A tyrosine, flanked by a glycine and a histidine, stands in a long loop of the target, a Vibrio protein of the low molecular weight phosphatase family. The site includes this loop, others nearby and a few helical residues.

Target sequence: MYKVLFVCRHNAGRSVIAESLAQHYLPNNRFSIASGGVEPSGNINPLVKSYLEDNQLPIPHHHAHSWDERIAFEPDIVVTLCDSLQGEPTPKWMANGIRVSWQIEAFPTGYHANKNSLYQHAESVANTLKPRILRMDELLVDGLPSGLITDYMANLNH

The starting design is a helical minibinder of 64 residues: QLEFLEDNEDIVAYIVLLADLDAEEILRKLYERFPHQLTESQWDEVEEYIRRFLEARAAARASQ

In silico complex, binder last:
């Protein structure tokens, strides 16, 4: 059983899409999936929720969760999804897990953002993440040493 | 001036969804949705963001 935690800053967009895709496509007898944020912001991005609903993907939770709420989850693999987490201190409870970075572009925040551009960004995030998540099922066989898990997961950041 | 909004993309998404309302109504609905998320000075920056956002939106619609 691989326990995978997807992390972004707010747990309202990118990490929610990752969790949704992973819950939908990965076998639940081999993978357990959660998400969290370093600074959780209350609620799921409503255009992310709309995207997931339109594509019949699960809505993993209704509000953002701190990654500290995931201590009892005991993740084996932590995937960070945004550049703004560079230099963020790793909590002590994550010391035994593997940490890898998948760089996913943030949602637009300029004055010209609109419903279409935000929705299209959610789709772009999902299209980037889906092939990586499908490859996790193929690559993460039982009994891998942590060094190989790290290499496989890091190589999916393409 | 708006750097904290790059880390608060869900607030921006909500402003986009509420864009047909005036600035005071948008701000009031954001307070209801995120009641303890931001400091008073950050809420002042959100109000200024909303006004500039609505101006840009109005300008874009007028050019069509």
């Amino acid at each position: 059983m691989y326990k995978v935690l997807f992390v972004c800053r707010h747990n309202a967009g990118r990490s929610v899409i990752a969790e949704s895709l992973a819950q939908h496509y990965l076998p639940n007898n081999r993978f357990s999936i959660a998400s969290g944020g370093v600074e959780p912001s209350g609620n799921i991005n409503p255009l992310v929720k709309s995207y997931l609903e339109d594509n019949q993907l699960p809505i993993p939770h209704h509000h953002a969760h701190s990654w500290d709420e995931r201590i009892a989850f005991e993740p084996d693999i932590v995937v960070t999804l945004c550049d703004s987490l560079q230099g963020e201190p790793t909590p002590k409870w994550m010391a035994n897990g593997i940490r890898v970075s998948w760089q996913i572009e943030a949602f637009p925040t300029g004055y010209h953002a609109n419903k279409n551009s935000l929705y299209q960004h959610a789709e772009s995030v999902a299209n980037t993440l889906k092939p990586r998540i499908l490859r996790m099922d193929e690559l993460l066989v039982d009994g891998l040493p942590s060094g190989l898990i790290t290499d496989y997961m890091a190589n999916l950041n393409h | 001036q708006l750097e904290f909004l790059e880390d608060n993309e869900d607030i921006v998404a909500y402003i986009v969804l509420l864009a047909d309302l005036d600035a005071e109504e948008i701000l009031r609905k954001l307070y209801e949705r995120f009641p303890h998320q931001l400091t008073e000075s950050q809420w002042d920056e959100v109000e200024e963001y909303i006004r500039r956002f609505l101006e840009a939106r109005a300008a874009a619609r007028a050019s069509q």

Every structure here is predicted, and every verdict on binding is computed from those structures rather than measured. Substitutions are always in the binder, and each design is compared with the reference, the best design so far. The first reference is the starting design, which has no reliable placement on the target.

## Design 1

Problem: How does D7K, in the first helix, affect the predicted favourability of binding?

Solution: It is essentially unaffected. The charge flips from negative to positive, but the binder's placement stays uncertain, so the substitution is dropped.

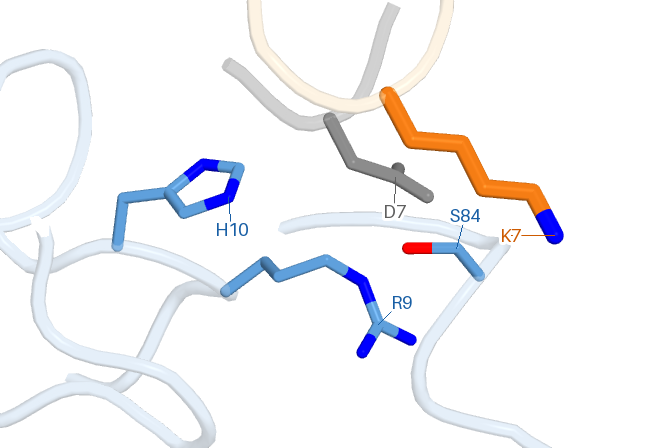
D7K near target Arg9, His10 and Ser84, with the old side chain gray, the new one orange and target residues blue. Each close-up shows one of several predicted models, with close polar atoms joined by dashes; the text follows the consensus of the predictions, so the two can differ.

## Design 2

Problem: A13Y, in the second helix: keep or toss?

Solution: Toss; predicted binding worsens. A large ring needs far more room than a methyl group, but without a dependable pose no clash can be identified.

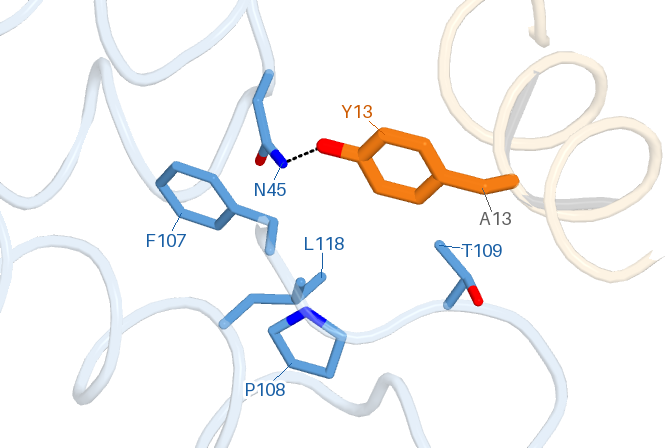
A13Y with target Asn45, Phe107, Pro108 and Thr109, the old binder overlaid on the new pose.

## Design 3

Problem: Would a variant with L2P, D10S, L17Y and S63G be expected to bind better or worse than the reference?

Solution: Worse, so it is discarded. Proline and glycine tend to weaken helices, here the first and fourth, but the two second-helix substitutions could equally be responsible.

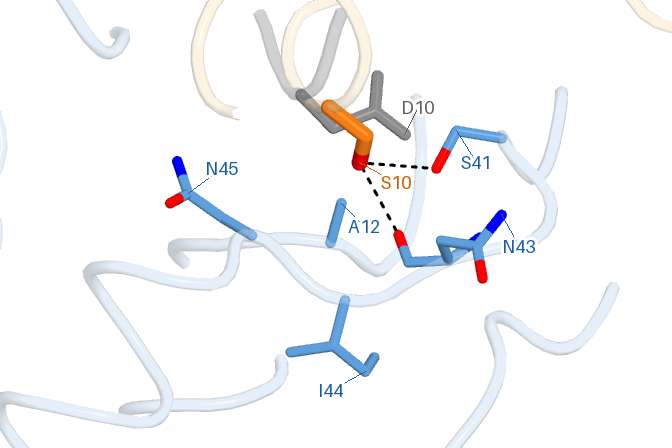
D10S among target Ala12, Ser41, Asn43, Ile44 and Asn45.

## Design 4

Problem: What do L2K, V16S, Y49L and F53I do to the computed favourability of binding?

Solution: It goes down, and the reference stays. Two greasy side chains turn polar, and the fourth helix loses two aromatic rings. Lost packing surface is a plausible cause, though neither binder docks convincingly.

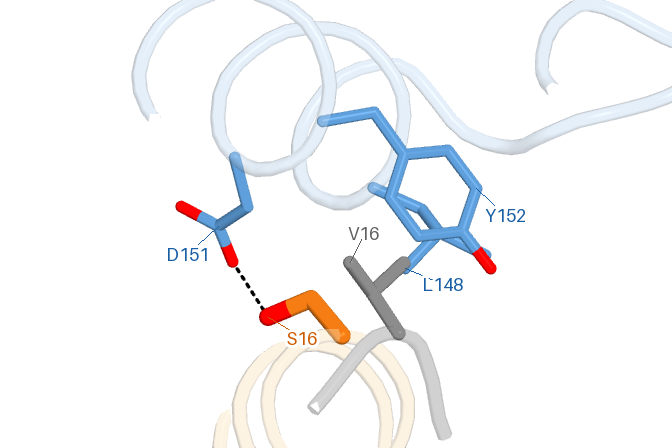
V16S near target Leu148, Asp151 and Tyr152, the old binder overlaid on the new pose.

## Design 5

Problem: F34Q and Q37Y, in the loop after the third helix: keep or toss?

Solution: Either, since predicted binding is about the same. An aromatic ring and an amide effectively trade places without settling the pose. The reference is retained.

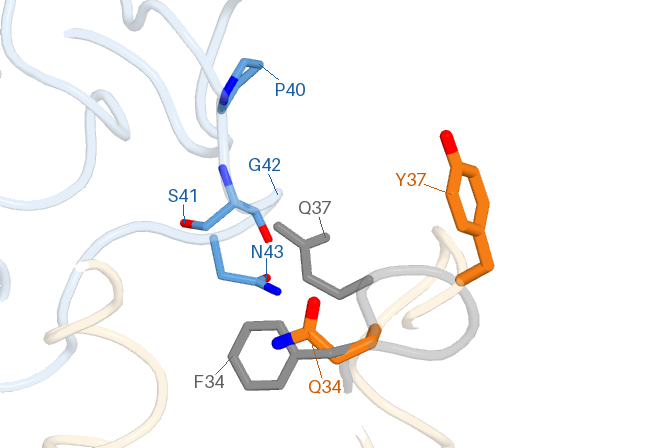
F34Q and Q37Y beside target Pro40, Ser41, Gly42 and Asn43.

## Design 6

Problem: Would the L5Q variant be predicted to bind better or worse than the reference?

Solution: Neither; about the same. Making this first-helix position polar leaves the placement unresolved, and it is not carried forward.

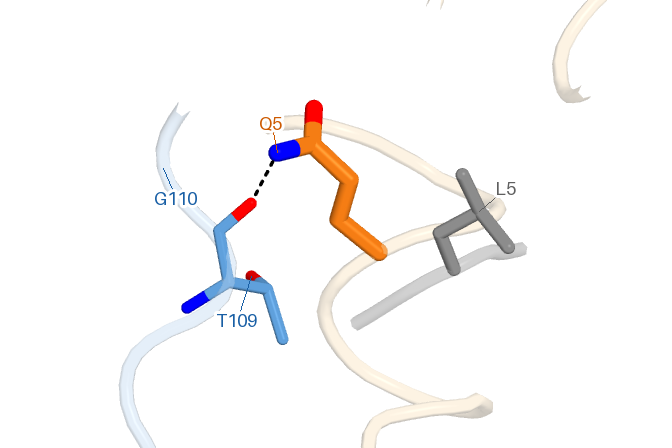
L5Q near target Thr109 and Gly110.

## Design 7

Problem: How does the modelled favourability of binding respond to L2F, E9Q, D10S and L17R?

Solution: It falls, and all are dropped. The second helix loses two acids and swaps a leucine for a positive charge, but there are no trustworthy contacts to show which substitution matters.

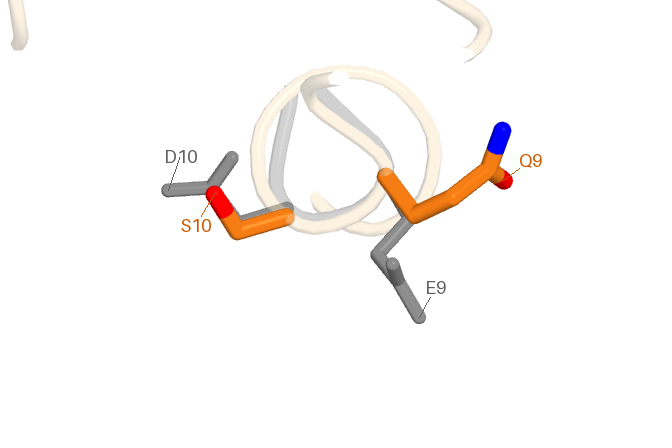
E9Q and D10S, the old binder overlaid on the new pose, with no target residue close enough to draw.

## Design 8

Problem: E9D and V12H, both in the second helix: keep or toss?

Solution: Toss; binding is predicted to worsen. One shortens an acid and the other replaces a small hydrophobic group with a polar ring. The uncertain pose offers no explanation.

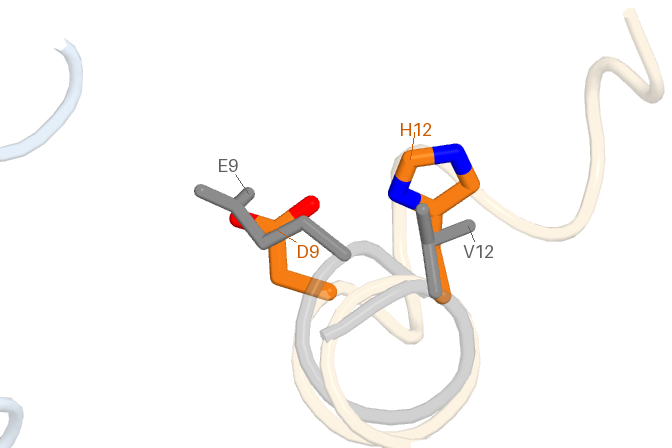
E9D and V12H, the old binder overlaid on the new pose, with no target residue near enough to show.

## Design 9

Problem: Is the V16M variant expected to bind better or worse than the reference?

Solution: Worse, so valine stays. Methionine is also hydrophobic, but longer and more flexible. Size or shape may matter at this second-helix position, although no reliable contacts confirm it.

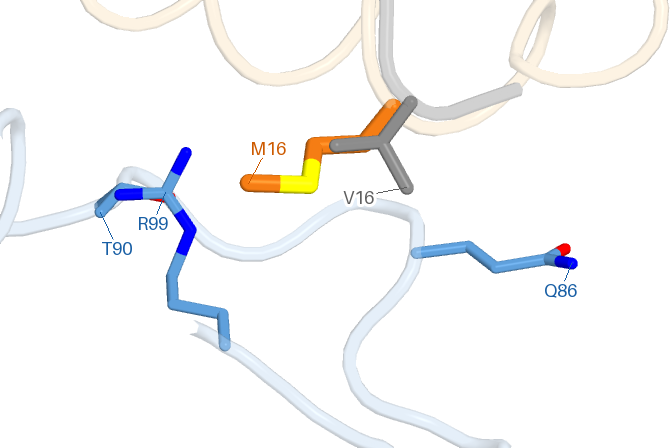
V16M near target Gln86, Thr90 and Arg99, the old binder overlaid on the new pose.

## Design 10

Problem: How do E9M and R33E affect the predicted favourability of binding?

Solution: It goes down, and both are discarded. The second helix loses an acid and the third has a charge reversed. With the placement still doubtful, the cause is unclear.

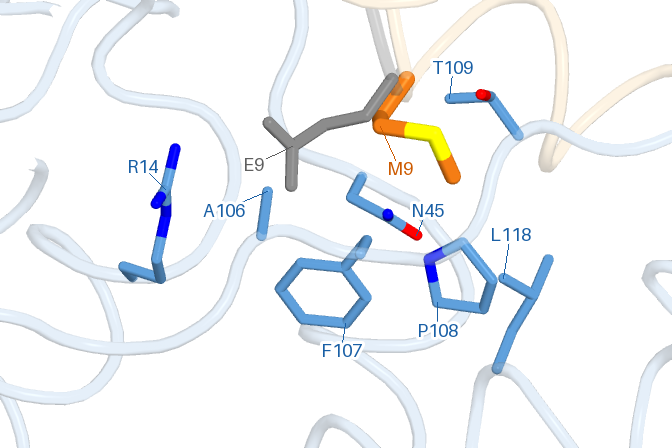
E9M among target Arg14, Asn45, Ala106, Phe107 and Thr109.

## Design 11

Problem: D7E and Q37R: keep or toss?

Solution: Keep; predicted binding improves, and this becomes the reference. The binder now takes up a well-defined pose. Its Glu7, in the first helix, packs against target Arg9, forms a salt bridge with it and hydrogen-bonds to the backbone of target His10. From the binder's loop, Arg37 also hydrogen-bonds to that histidine.

Glutamate reaches one carbon farther than aspartate and, unlike the lysine of design 1, complements arginine's charge. That may help anchor the pose, but neither substitution is tested alone.

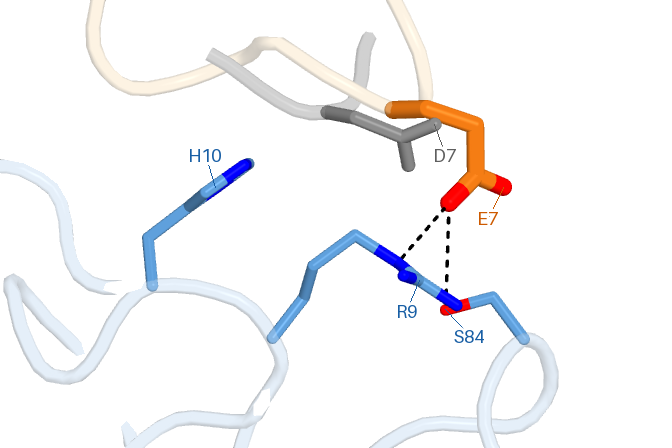
D7E with target Arg9, His10 and Ser84.

## Design 12

Problem: Would a variant with F53W and A56V, in the fourth helix, be predicted to bind better or worse than the reference?

Solution: Better, and it becomes the new reference. Binder Phe53 and Ala56 already rest against target Tyr111. Trp53 keeps that contact and adds a hydrogen bond to the backbone of target Ala113, which its ring NH can donate and phenylalanine cannot. The bulkier Val56 reaches target His112 as well as Tyr111.

Elsewhere, binder Glu7 gains contact with target Ser84 but loses its salt bridge, and binder Arg33 stops packing against target Asn43. The closer fit around the tyrosine loop appears to outweigh these losses.

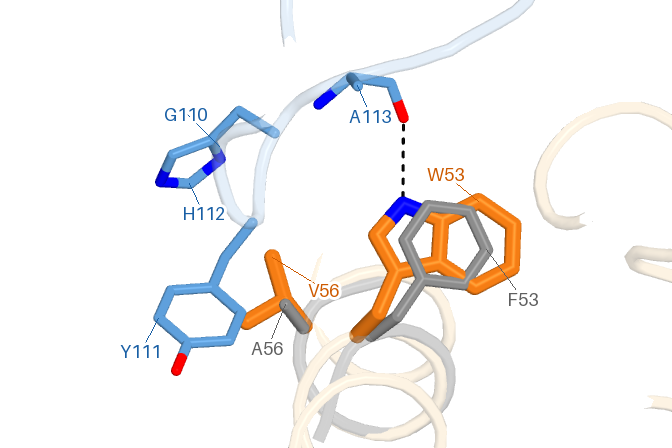
F53W and A56V against target Gly110, Tyr111, His112 and Ala113.

## Design 13

Problem: What happens to the computed favourability of binding with E6V, E7D, D10E and V12R?

Solution: It drops sharply, and the reference stands. The defined pose is lost. In the reference, binder Glu6 only grazes target Ala106 and Thr109, but the other three are more engaged. Glu7 bonds to the backbone of target His10 and touches Ser84, Asp10 lies against target His10 and hydrogen-bonds to Ser41, and Val12 packs against target Thr109.

Resizing both acids could misalign their hydrogen bonds, and a long, charged arginine may not fit where valine sits. Their separate effects are unknown.

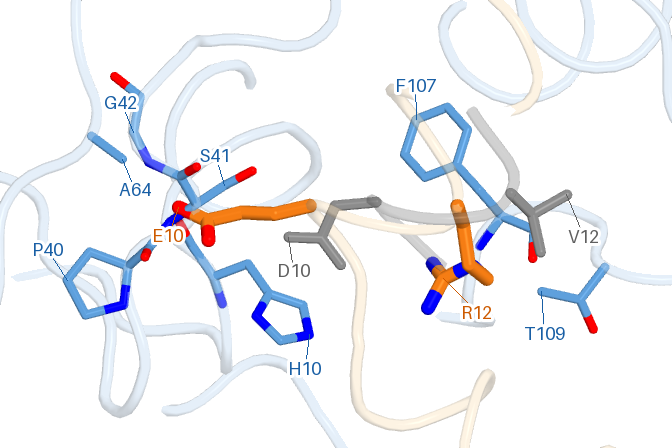
V12R and D10E near target His10, Ser41, Phe107 and Thr109, the variant overlaid on the earlier design's pose.

## Design 14

Problem: L5M, E6K, R57Q and A60E: keep or toss?

Solution: Keep; modelled binding improves, and all four enter the reference. In the fourth helix, Arg57 and Ala60 make no lasting contact with the target. Their replacements do: Gln57 hydrogen-bonds to the backbone of target Tyr111 and Ala113, while Glu60 lies against target His112 and hydrogen-bonds to it. An amide suits exposed backbone, and a carboxylate suits histidine. Binder positions 5 and 6 only brush the target before and after, so the fourth-helix pair is the likelier, though unproven, source of the gain.

Binder Glu7 also regains its salt bridge, and Leu2 and Leu17 meet target Tyr111 and Lys115, respectively. Contacts with target Ser84, Ala106 and the Ser41 backbone are lost.

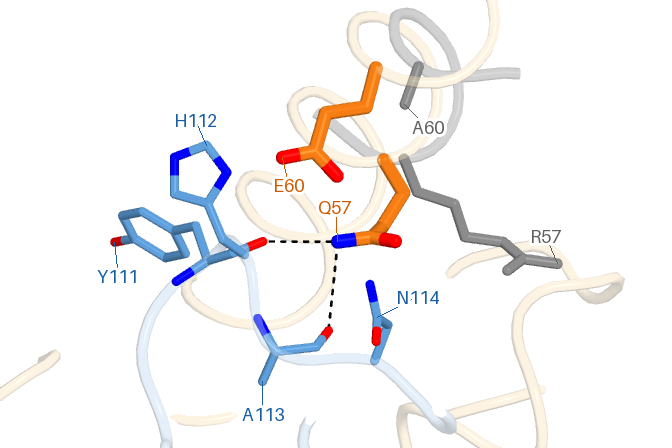
R57Q and A60E beside target Tyr111, His112, Ala113 and Asn114.

## Design 15

Problem: Is the Q1P variant expected to bind better or worse than the reference?

Solution: Better, so it takes over as the reference. At the binder's N-terminus, Gln1 hydrogen-bonds to target Tyr111, whereas Pro1 makes only glancing contact. Meanwhile, binder Leu2 gains packing against target Gly110. Proline may steady the start of the first helix and seat that leucine, which would explain a gain despite the lost hydrogen bond.

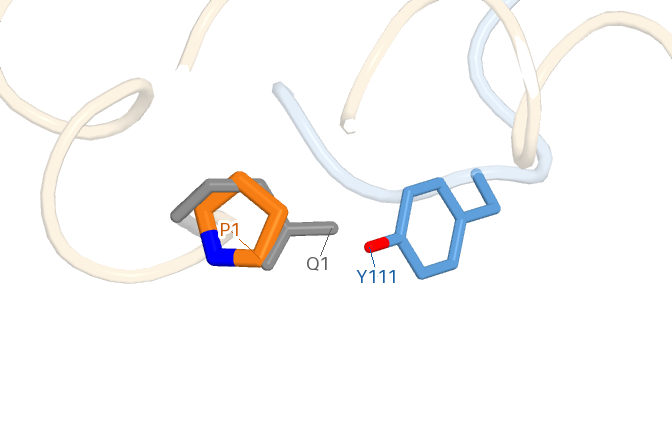
Q1P next to target Tyr111.

## Design 16

Problem: How do D10E and Y14F, in the second helix, affect the predicted favourability of binding?

Solution: It falls steeply, and both are rejected. Binder Glu10 retains aspartate's contacts with target His10 and Ser41 and also touches Ala12 and Asn45. Binder Phe14 still packs against target Pro46 and adds Asn43, but without tyrosine's hydroxyl it loses the hydrogen bond to the Ile44 backbone.

Elsewhere, binder Phe34 meets target Asn43 and binder Arg37 bonds to the backbone of target Ser41, while the Glu7 salt bridge and the Leu2 contact with target Gly110 disappear. The missing hydroxyl may be costly, or the longer acid may shift the binder; D10E is also present in design 13. Either way, the added contacts do not compensate.

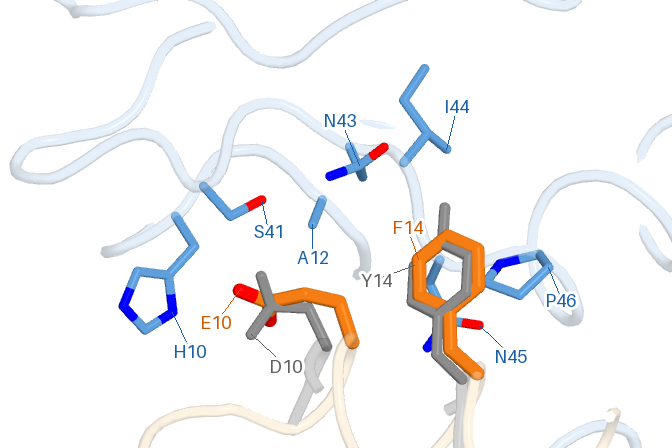
D10E and Y14F with target His10, Ser41, Asn43, Ile44, Asn45 and Pro46.

## What the predictions favour

Design 15 is the best overall, with a confidently modelled interface and far better predicted binding than the start. It carries Q1P, L5M, E6K, D7E, Q37R, F53W, A56V, R57Q and A60E.

Final sequence: PLEFMKENEDIVAYIVLLADLDAEEILRKLYERFPHRLTESQWDEVEEYIRRWLEVQAAERASQ

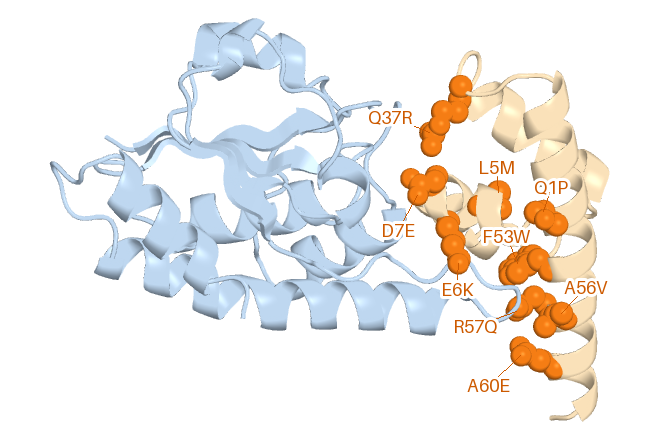
The final complex, with the target pale blue, the binder pale orange and side chains that differ from the start as orange spheres.

The predictions favour surrounding target Tyr111 with packing surface, supplied by binder Leu2, Tyr49, Arg52, Trp53 and Val56. The backbone of that target loop takes hydrogen bonds from binder Tyr49, Trp53 and Gln57, so aromatics with a polar group and a neutral amide suit it. Target His112 pairs with an acid at binder position 60.

On the site's polar side, the favoured binder has glutamates at 7 and 9, forming salt bridges with target Arg9 and Arg14. Its Arg33 and Arg37 hydrogen-bond to target Asn43 and His10, its short Asp10 to Ser41, and its Tyr14 to the Ile44 backbone. Compact hydrophobic side chains complete the interface: binder Val12 against target Thr109, Val16 against Ala113, Asn114, Lys115 and Leu118, and Leu17 against Pro46 and Lys115.

The predictions disfavour tyrosine at binder position 13 and methionine at 16, each tested alone before the pose settles. On evidence from combined substitutions only, they also argue against altering Glu9 or Asp10, putting large polar groups at 12, or removing the Tyr14 hydroxyl.